# Minibinder design against FlgN

The target is the flagellar protein FlgN from an Armatimonadota bacterium.

Target sequence: MDAIEPMVANLERQHALYADLDRLLQEQCDALMRRDVVALEAINERQATLAESLNTLESERQGLLGALPSPVRHLSDLVALSGDSPARERVEALCDTFPRLVESVTRLTRLNRVLAADANASATHLLELLGIGEATDYSPHTRPAARRGPCLRLDVTA

Starting binder: MDLKGKSFKEILEIADELTKDFPEEVRQDVKFLLYAIQIKGDPMSGEFSEEQRKAFAEILDAVAS

Predicted structure:
């Protein structure tokens, strides 16, 4: 129980911040479609705060790994370490919800990158019509290597 | 324009100065382009990719001309 409790608490805090990020990414999607710059600014500020908090939590999590009796690379590793302890139920709850949440954040991040590329091409056209910008279509090609969201290095897909 | 080492906030400040005499709709469009470029990047990184820096610079060069 004592050995894994800090790790479980850390992951519960990361899970909560991922839920906040998921909501922000949904708002970002809407703001991109509405071309709402005020909303995009507010979302960007909140995302920066969330990213800083998630980076701090992941650094703390990495520091906790040495206190564990074996490596933890997958959520299932933490389930194995929980045994019959009171923390087992909390670890199982993370296994039930965290993978879907990470998938949602990843999907929305990719969607918003596509929406941003489409919006950028449209805005470039408007600037061209006003005689300010060049007549250059910002490339629509999809980057094959999608970056992960926040820096969580724990594999939640297992 | 060389934007190496500039934060996104600094890029927005440069854009505000360069567009201060523009109609508000055009200023909003410029800001929207900058946010679109920013959103395509890695939110966890403190640095922009070469492609993002080039895209930011192209927008700022266009409004400065």
């Amino acid at each position: 129980m004592d050995a894994i409790e800090p790790m479980v608490a850390n992951l519960e805090r990361q899970h909560a911040l991922y839920a906040d990020l998921d909501r922000l990414l949904q708002e970002q999607c809407d703001a991109l479609m509405r071309r709402d710059v005020v909303a995009l600014e507010a979302i960007n500020e909140r995302q920066a705060t969330l990213a800083e908090s998630l980076n701090t939590l992941e650094s703390e999590r990495q520091g906790l790994l040495g206190a564990l009796p074996s490596p933890v690379r997958h959520l299932s590793d933490l389930v194995a370490l929980s045994g019959d302890s009171p923390a087992r139920e909390r670890v199982e709850a993370l296994c039930d919800t965290f993978p879907r949440l990470v998938e949602s954040v990843t999907r929305l991040t990719r969607l918003n990158r596509v929406l941003a590329a489409d919006a950028n091409a449209s805005a470039t056209h408007l600037l061209e019509l006003l005689g300010i910008g060049e007549a250059t279509d910002y490339s629509p090609h999809t980057r094959p290597a999608a970056r992960r969201g926040p820096c969580l290095r724990l594999d939640v897909t297992a | 324009m060389d934007l190496k080492g500039k934060s996104f906030k600094e890029i927005l400040e440069i854009a505000d100065e360069l567009t201060k005499d523009f109609p508000e709709e055009v200023r909003q469009d410029v800001k929207f382009l900058l946010y679109a470029i920013q959103i395509k990047g890695d939110p966890m990184s403190g640095e922009f990719s070469e492609e993002q820096r080039k895209a930011f610079a192209e927008i700022l060069d266009a409004v400065a001309s």

All structures and binding outcomes here come from computational prediction, and none has been measured.

## The flanks of the interface

On a first pass, F22Y/D29E/K31Y/P43G seems to hurt predicted binding. On binder helix 2, Glu29 keeps the salt bridge to the target's Arg35 and adds packing on its Leu126, while Tyr31 rests on target Val37 as lysine did. In the binder's loops, Tyr22 reaches target Leu130 and Gly43 grazes the surface. The binder docks differently, so these local gains are a poor guide, and the starting design remains the current lead.

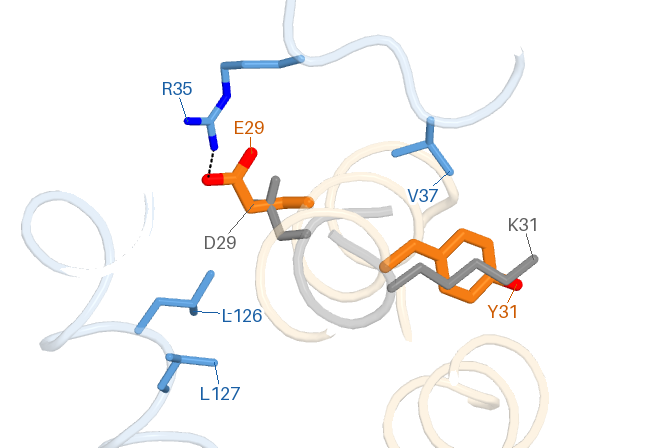
D29E and K31Y near target Arg35, Val37, Leu126 and Leu127, with old side chains gray, new ones orange and target residues blue. The close-ups each come from a single predicted structure, whose polar contacts are dashed; only those that persist from model to model count as bonds in the text.

Modelled with the target, the V30I/E51Y/A62L/V63I mutant is seemingly a weaker binder. Its Ile30 now packs on target Leu127, and on helix 3 its Tyr51 lies against target residues 138 to 140 and its Leu62 against Ile132 and Gly133. However, binder Ala36 loses target Asn120, and binder Lys40 loses target Ala116. Bulk at the edges may cost contact in the middle.

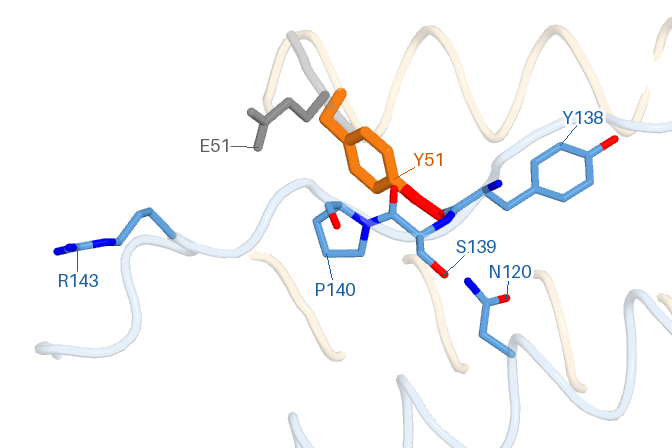
E51Y beside target Tyr138, Ser139 and Pro140.

## The central face of helix 2

F22G/K31H/F32L/L33V is predicted to weaken binding greatly. Binder Phe32 spans the target's Leu32, Arg35, Val37, Leu40 and Ala119, whereas leucine reaches only Arg35 and Val37. The shorter Val33 keeps target Ala123 but loses Asn120 and Leu127, and the salt bridge from binder Asp29 disappears. An underfilled hydrophobic patch is a plausible cause, though no change is isolated.

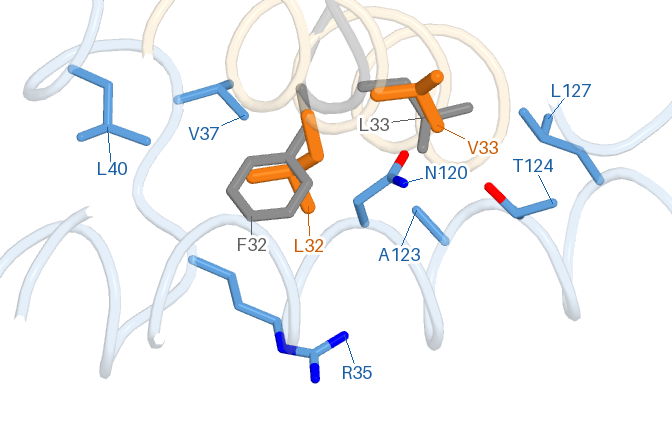
F32L and L33V among target Arg35, Val37, Leu40, Asn120, Ala123 and Leu127.

If the binder takes on Y35M/A36F/I39E, the complex is expected to form far less readily. No reliable pose emerges, so only the old contacts offer clues. Binder Tyr35 covers target Val37, Leu40, Glu41 and Asn44; binder Ala36 sits against target Ala116 and Asn120; and binder Ile39 packs on target Gln28, Leu32, Asn112 and Ala116. Losing a ring, crowding a small site and burying a charge could each contribute.

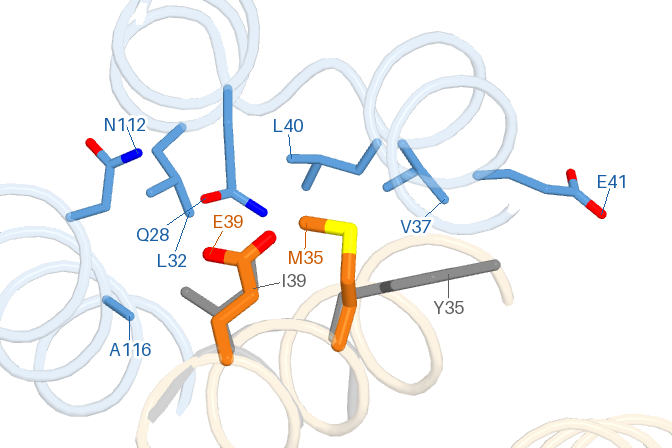
I39E and Y35M laid onto the earlier pose, near target Gln28, Leu32, Val37, Leu40, Glu41 and Ala116.

## Helix 2 beside target Ala116 and Val37

In this binder, K40M boosts predicted binding. At the end of helix 2, Lys40 packed on target Ala116, Ala117 and Tyr138 and made a backbone hydrogen bond to Arg113. Methionine keeps only the two alanines, so the gain does not come from extra contacts at this position. It probably helps to cover those methyl groups without holding a positive charge near target Arg113. This mutant becomes the current lead.

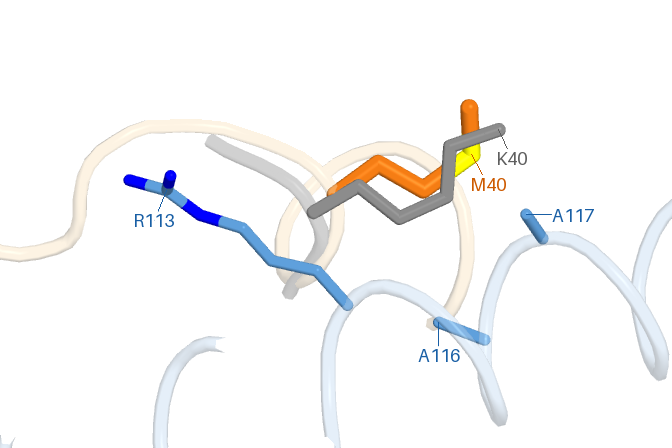
K40M near target Arg113, Ala116 and Ala117, with the old binder laid onto the new pose.

The complex bearing K31F is predicted to be about as tight as that of the current lead. Binder Lys31 packs on target Val37, which the phenyl ring only brushes, while binder Pro43 and Met44 gain packing on target Gln47 and Ala51. Position 31 looks like a tolerant edge site where a ring adds little, and lysine stays.

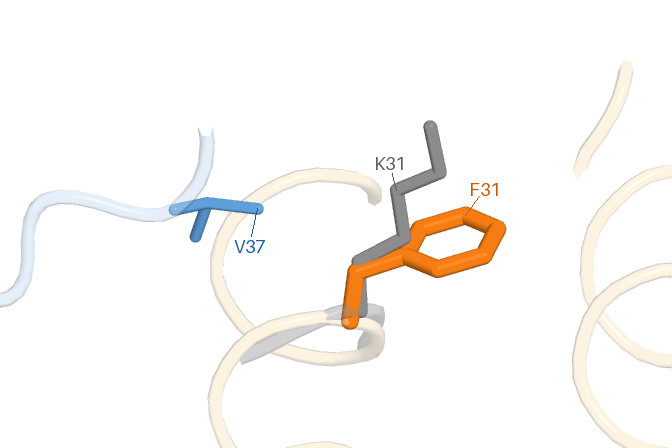
K31F next to target Val37.

A quick look at K31A/A36V/M44E suggests it badly hurts predicted binding. The mutant has no dependable pose. In the current lead, Lys31 rests on target Val37, Ala36 on target Ala116, and the loop residue Met44 lightly on target Ala51 and Asn55. A branched valine may not fit where alanine does, though trimming position 31 or charging position 44 could matter too.

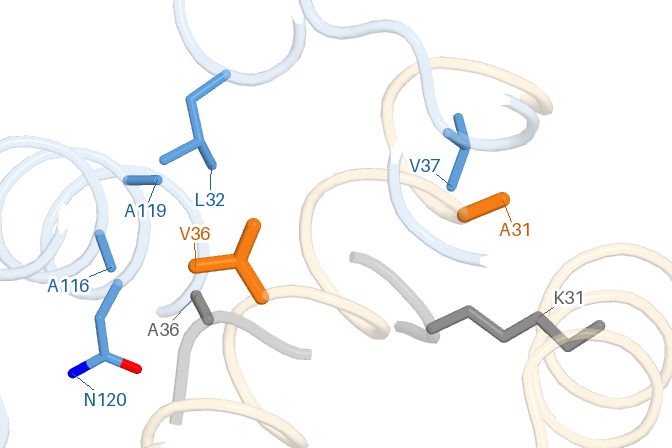
A36V and K31A near target Leu32, Val37, Ala116, Ala119 and Asn120.

## The rim around target Arg35

In the modelled complex, the F22K/D29E/I37V mutant appears to be a stronger binder. Binder Asp29 had only a glancing contact with target Arg35, whereas Glu29 forms the salt bridge and packs on target His125, Leu126 and Leu129. Binder Lys22 gives up phenylalanine's contact with target Ile132, and position 37 still just skims target Asn120. Glutamate's extra reach is an attractive explanation, but D29E also appeared in the weaker first mutant, so context matters. All three changes enter the current lead.

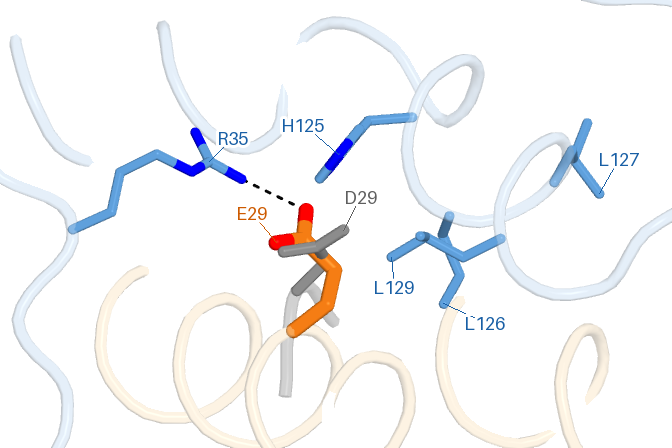
D29E among target Arg35, His125, Leu126, Leu127 and Leu129.

## Helix 3 and nearby loops

A55L is predicted to leave binding much as it is. Binder Ala55 has no lasting target contact in the current lead, and leucine only grazes target Asn120. That seems too little added surface to matter, and the change is set aside.

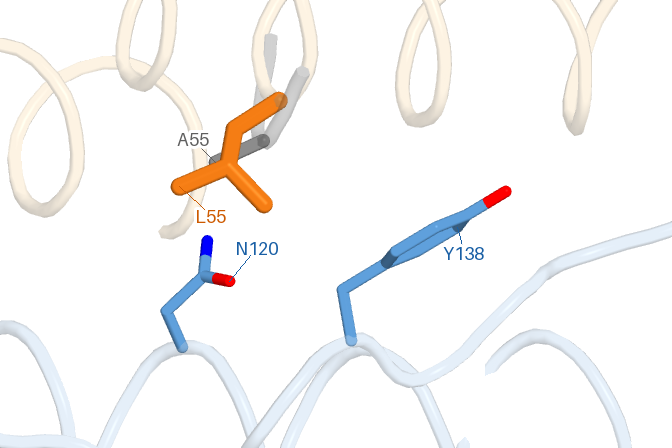
A55L near target Asn120 and Tyr138.

With I59W, the complex is expected to form much less readily. Binder Ile59 lightly touches target Asn120 and Leu126, while tryptophan packs on target Leu127 and the pose shifts. Helix 2 gains some contacts, but its Phe32 loses target Leu32. Since this change stands alone, the loss belongs to it; the large indole probably pushes helix 2 out of its preferred seat.

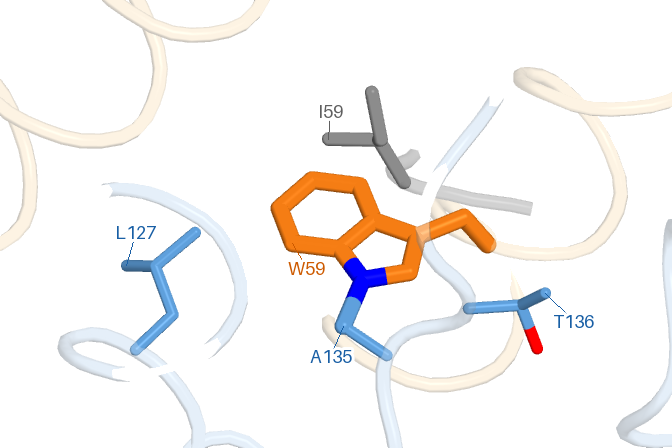
I59W near target Leu127, Ala135 and Thr136, with the old binder laid onto the new pose.

In this binder, S7T/F48L/A55L/F56M raises predicted binding. Binder positions 7, 48 and 56 make no stable target contact before or after, and Leu55 again only brushes target Asn120. Elsewhere, binder Val30 gains packing on target Leu126. The contacts do little to explain the result, and A55L alone was neutral, so altered packing within the binder is one possibility. All four changes join the current lead.

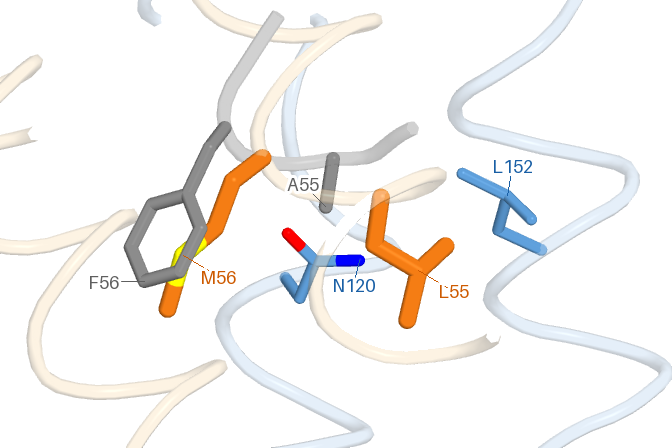
A55L and F56M with target Asn120 and Leu152.

## Helix 2 and the loop that follows it

The complex bearing E29D/Y35F/G41S is predicted to be far looser than that of the current lead. Binder Asp29 retains the salt bridge to target Arg35 but not the packing on His125, Leu126 and Leu129. Binder Phe35 keeps all of tyrosine's partners, while Ser41 loses glycine's backbone hydrogen bond to target Arg113. The pose shifts, and binder Glu25 and Val26 leave target Leu129. The shorter acid and a less flexible loop are both plausible causes.

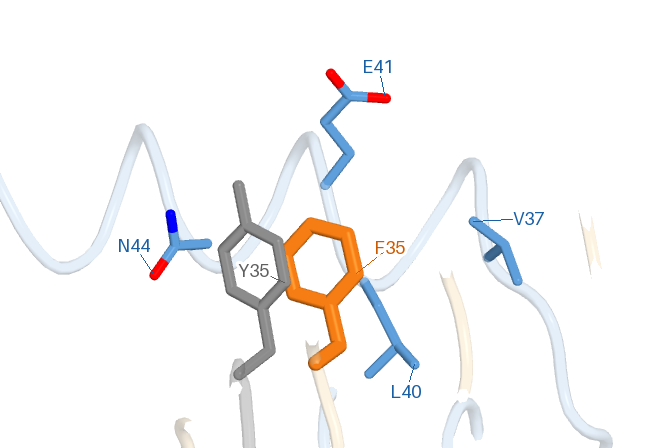
Y35F against target Val37, Leu40, Glu41 and Asn44.

At first look, K22L/M40E/D61E seems to hurt predicted binding. Binder Glu40 keeps target Ala117, loses Ala116, and gains packing on Arg113 and a hydrogen bond to Tyr138. Binder positions 22 and 61 stay clear of the target. The pose shifts, and the start of helix 2 loses contacts with target His125 and Leu129, which may outweigh the new polar contact.

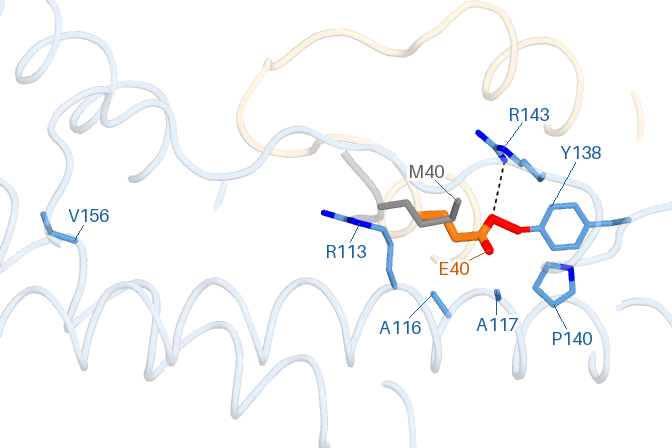
M40E near target Arg113, Ala116, Ala117 and Tyr138.

Modelled with the target, the M40Q/E58K/D61E mutant is seemingly no different as a binder. Its Gln40, uncharged and about as long as methionine, covers target Ala116 and Ala117 and adds hydrogen bonds to Asn120 and Tyr138. The two helix 3 changes make no steady contact. Binder Val26 loses target Leu129 and Leu130, so gains and losses may cancel, and the current lead stays.

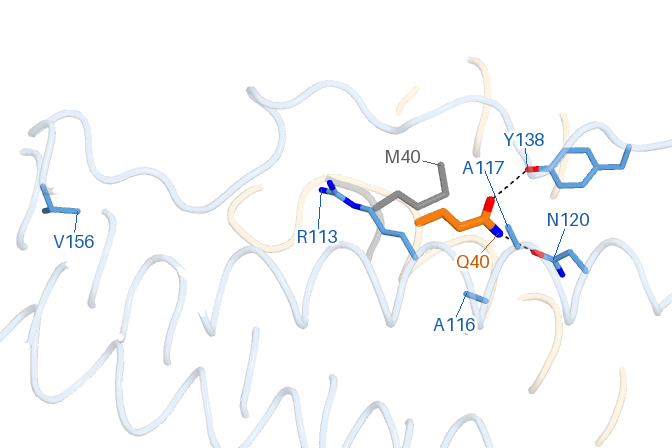
M40Q among target Ala116, Ala117, Asn120 and Tyr138.

V30I/V37I/M40E/M44I is predicted to leave binding essentially unchanged. In a shifted pose, binder Ile30 trades target Leu126 for Leu127, and binder Glu40 packs only on target Ala117. Binder Ile44 moves from target Ala51 and Leu54 to Leu21 and Thr109, with a backbone hydrogen bond to Gln47. Glutamate at position 40 thus seems tolerable in some company, but none of these changes is kept.

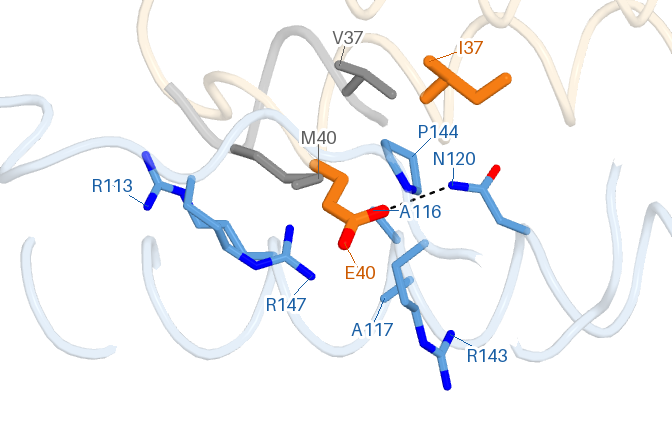
M40E and V37I near target Arg113, Ala116, Ala117 and Asn120.

## Helix 2 along the target's leucines

If the binder takes on E25Q/F32M/A36V/D42N, the complex is expected to form far less readily. Binder Met32 keeps target Arg35, Val37 and Leu40 but loses Leu32 and Ala119. Binder Val36 adds target Asn120, binder Gln25 leaves target Leu129, and the pose shifts. A flexible chain may substitute poorly for the flat ring at position 32, though the larger residue at 36 is also suspect.

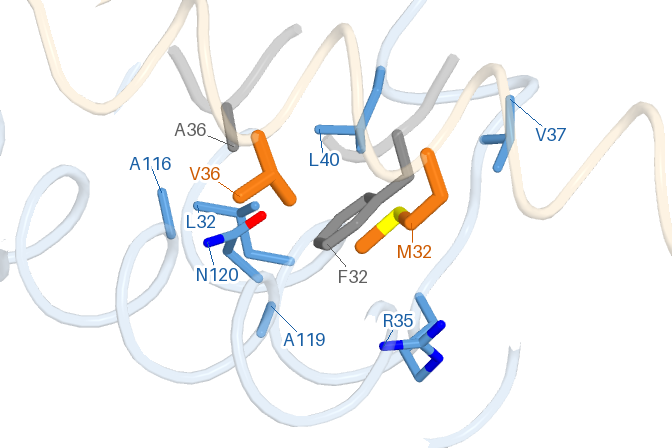
F32M and A36V among target Leu32, Arg35, Val37, Leu40, Ala116 and Ala119.

In this binder, V26I/F32A/L55V/D61Q sharply reduces predicted binding. Binder Ala32 keeps only a faint touch on target Val37. As the pose shifts, binder Ile26 holds target Leu130 and swaps Leu129 for Leu127 and Ile132, while binder Glu29 loses target His125 and Leu129. Removing the ring is the likeliest cause, consistent with the leucine and methionine mutants at position 32.

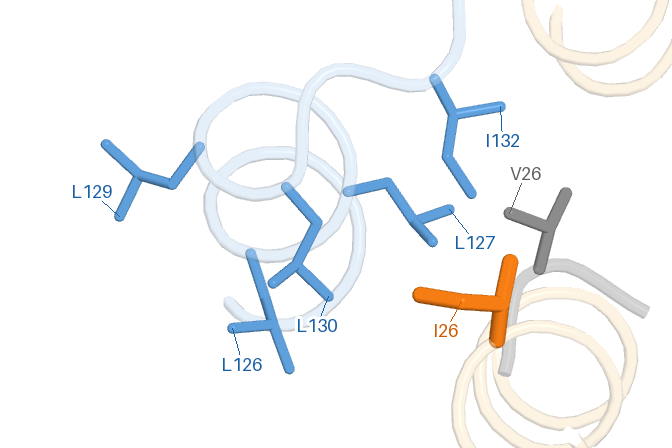
V26I near target Leu126, Leu127, Leu129, Leu130 and Ile132.

## What the target wants from a binder

The best design carries S7T/F22K/D29E/I37V/K40M/F48L/A55L/F56M. It has a confidently modelled interface and is predicted to bind far better than the starting design.

Final binder: MDLKGKTFKEILEIADELTKDKPEEVRQEVKFLLYAVQIMGDPMSGELSEEQRKLMAEILDAVAS

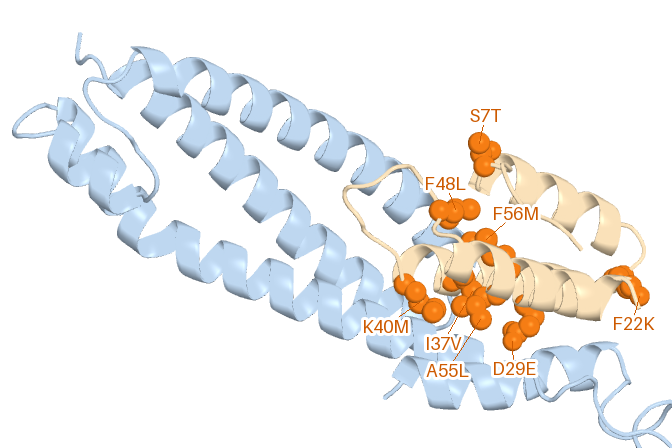
The whole final complex, with the target pale blue, the binder pale orange and side chains that differ from the start as orange spheres.

The predictions favor a binder whose helix 2 carries the interface. At its center they favor Phe32 and Tyr35 over target Val37 and Leu40, a small Ala36 against target Ala116, and a hydrophobic Ile39 reaching target Leu32. Every mutant that alters these binder positions is predicted to be far weaker, although each carries other changes too.

At the start of the helix, the favored arrangement has binder Glu29 pairing with target Arg35, and binder Val26, Val30 and Leu33 lying against the patch of target Leu126, Leu129 and Leu130. At the other end, binder Gln38 hydrogen-bonds to target Asn44, and position 40 prefers methionine to lysine, with glutamine apparently acceptable. Binder Gly41 offers its backbone to target Arg113, and binder Met44 covers target Ala51 and Leu54.

The predictions argue against tryptophan at binder position 59 and, less directly, against shrinking 32, enlarging 36 or charging 39. Extra bulk at 31 or 55 brings no predicted gain alone, and new edge contacts tend not to pay when they unseat helix 2.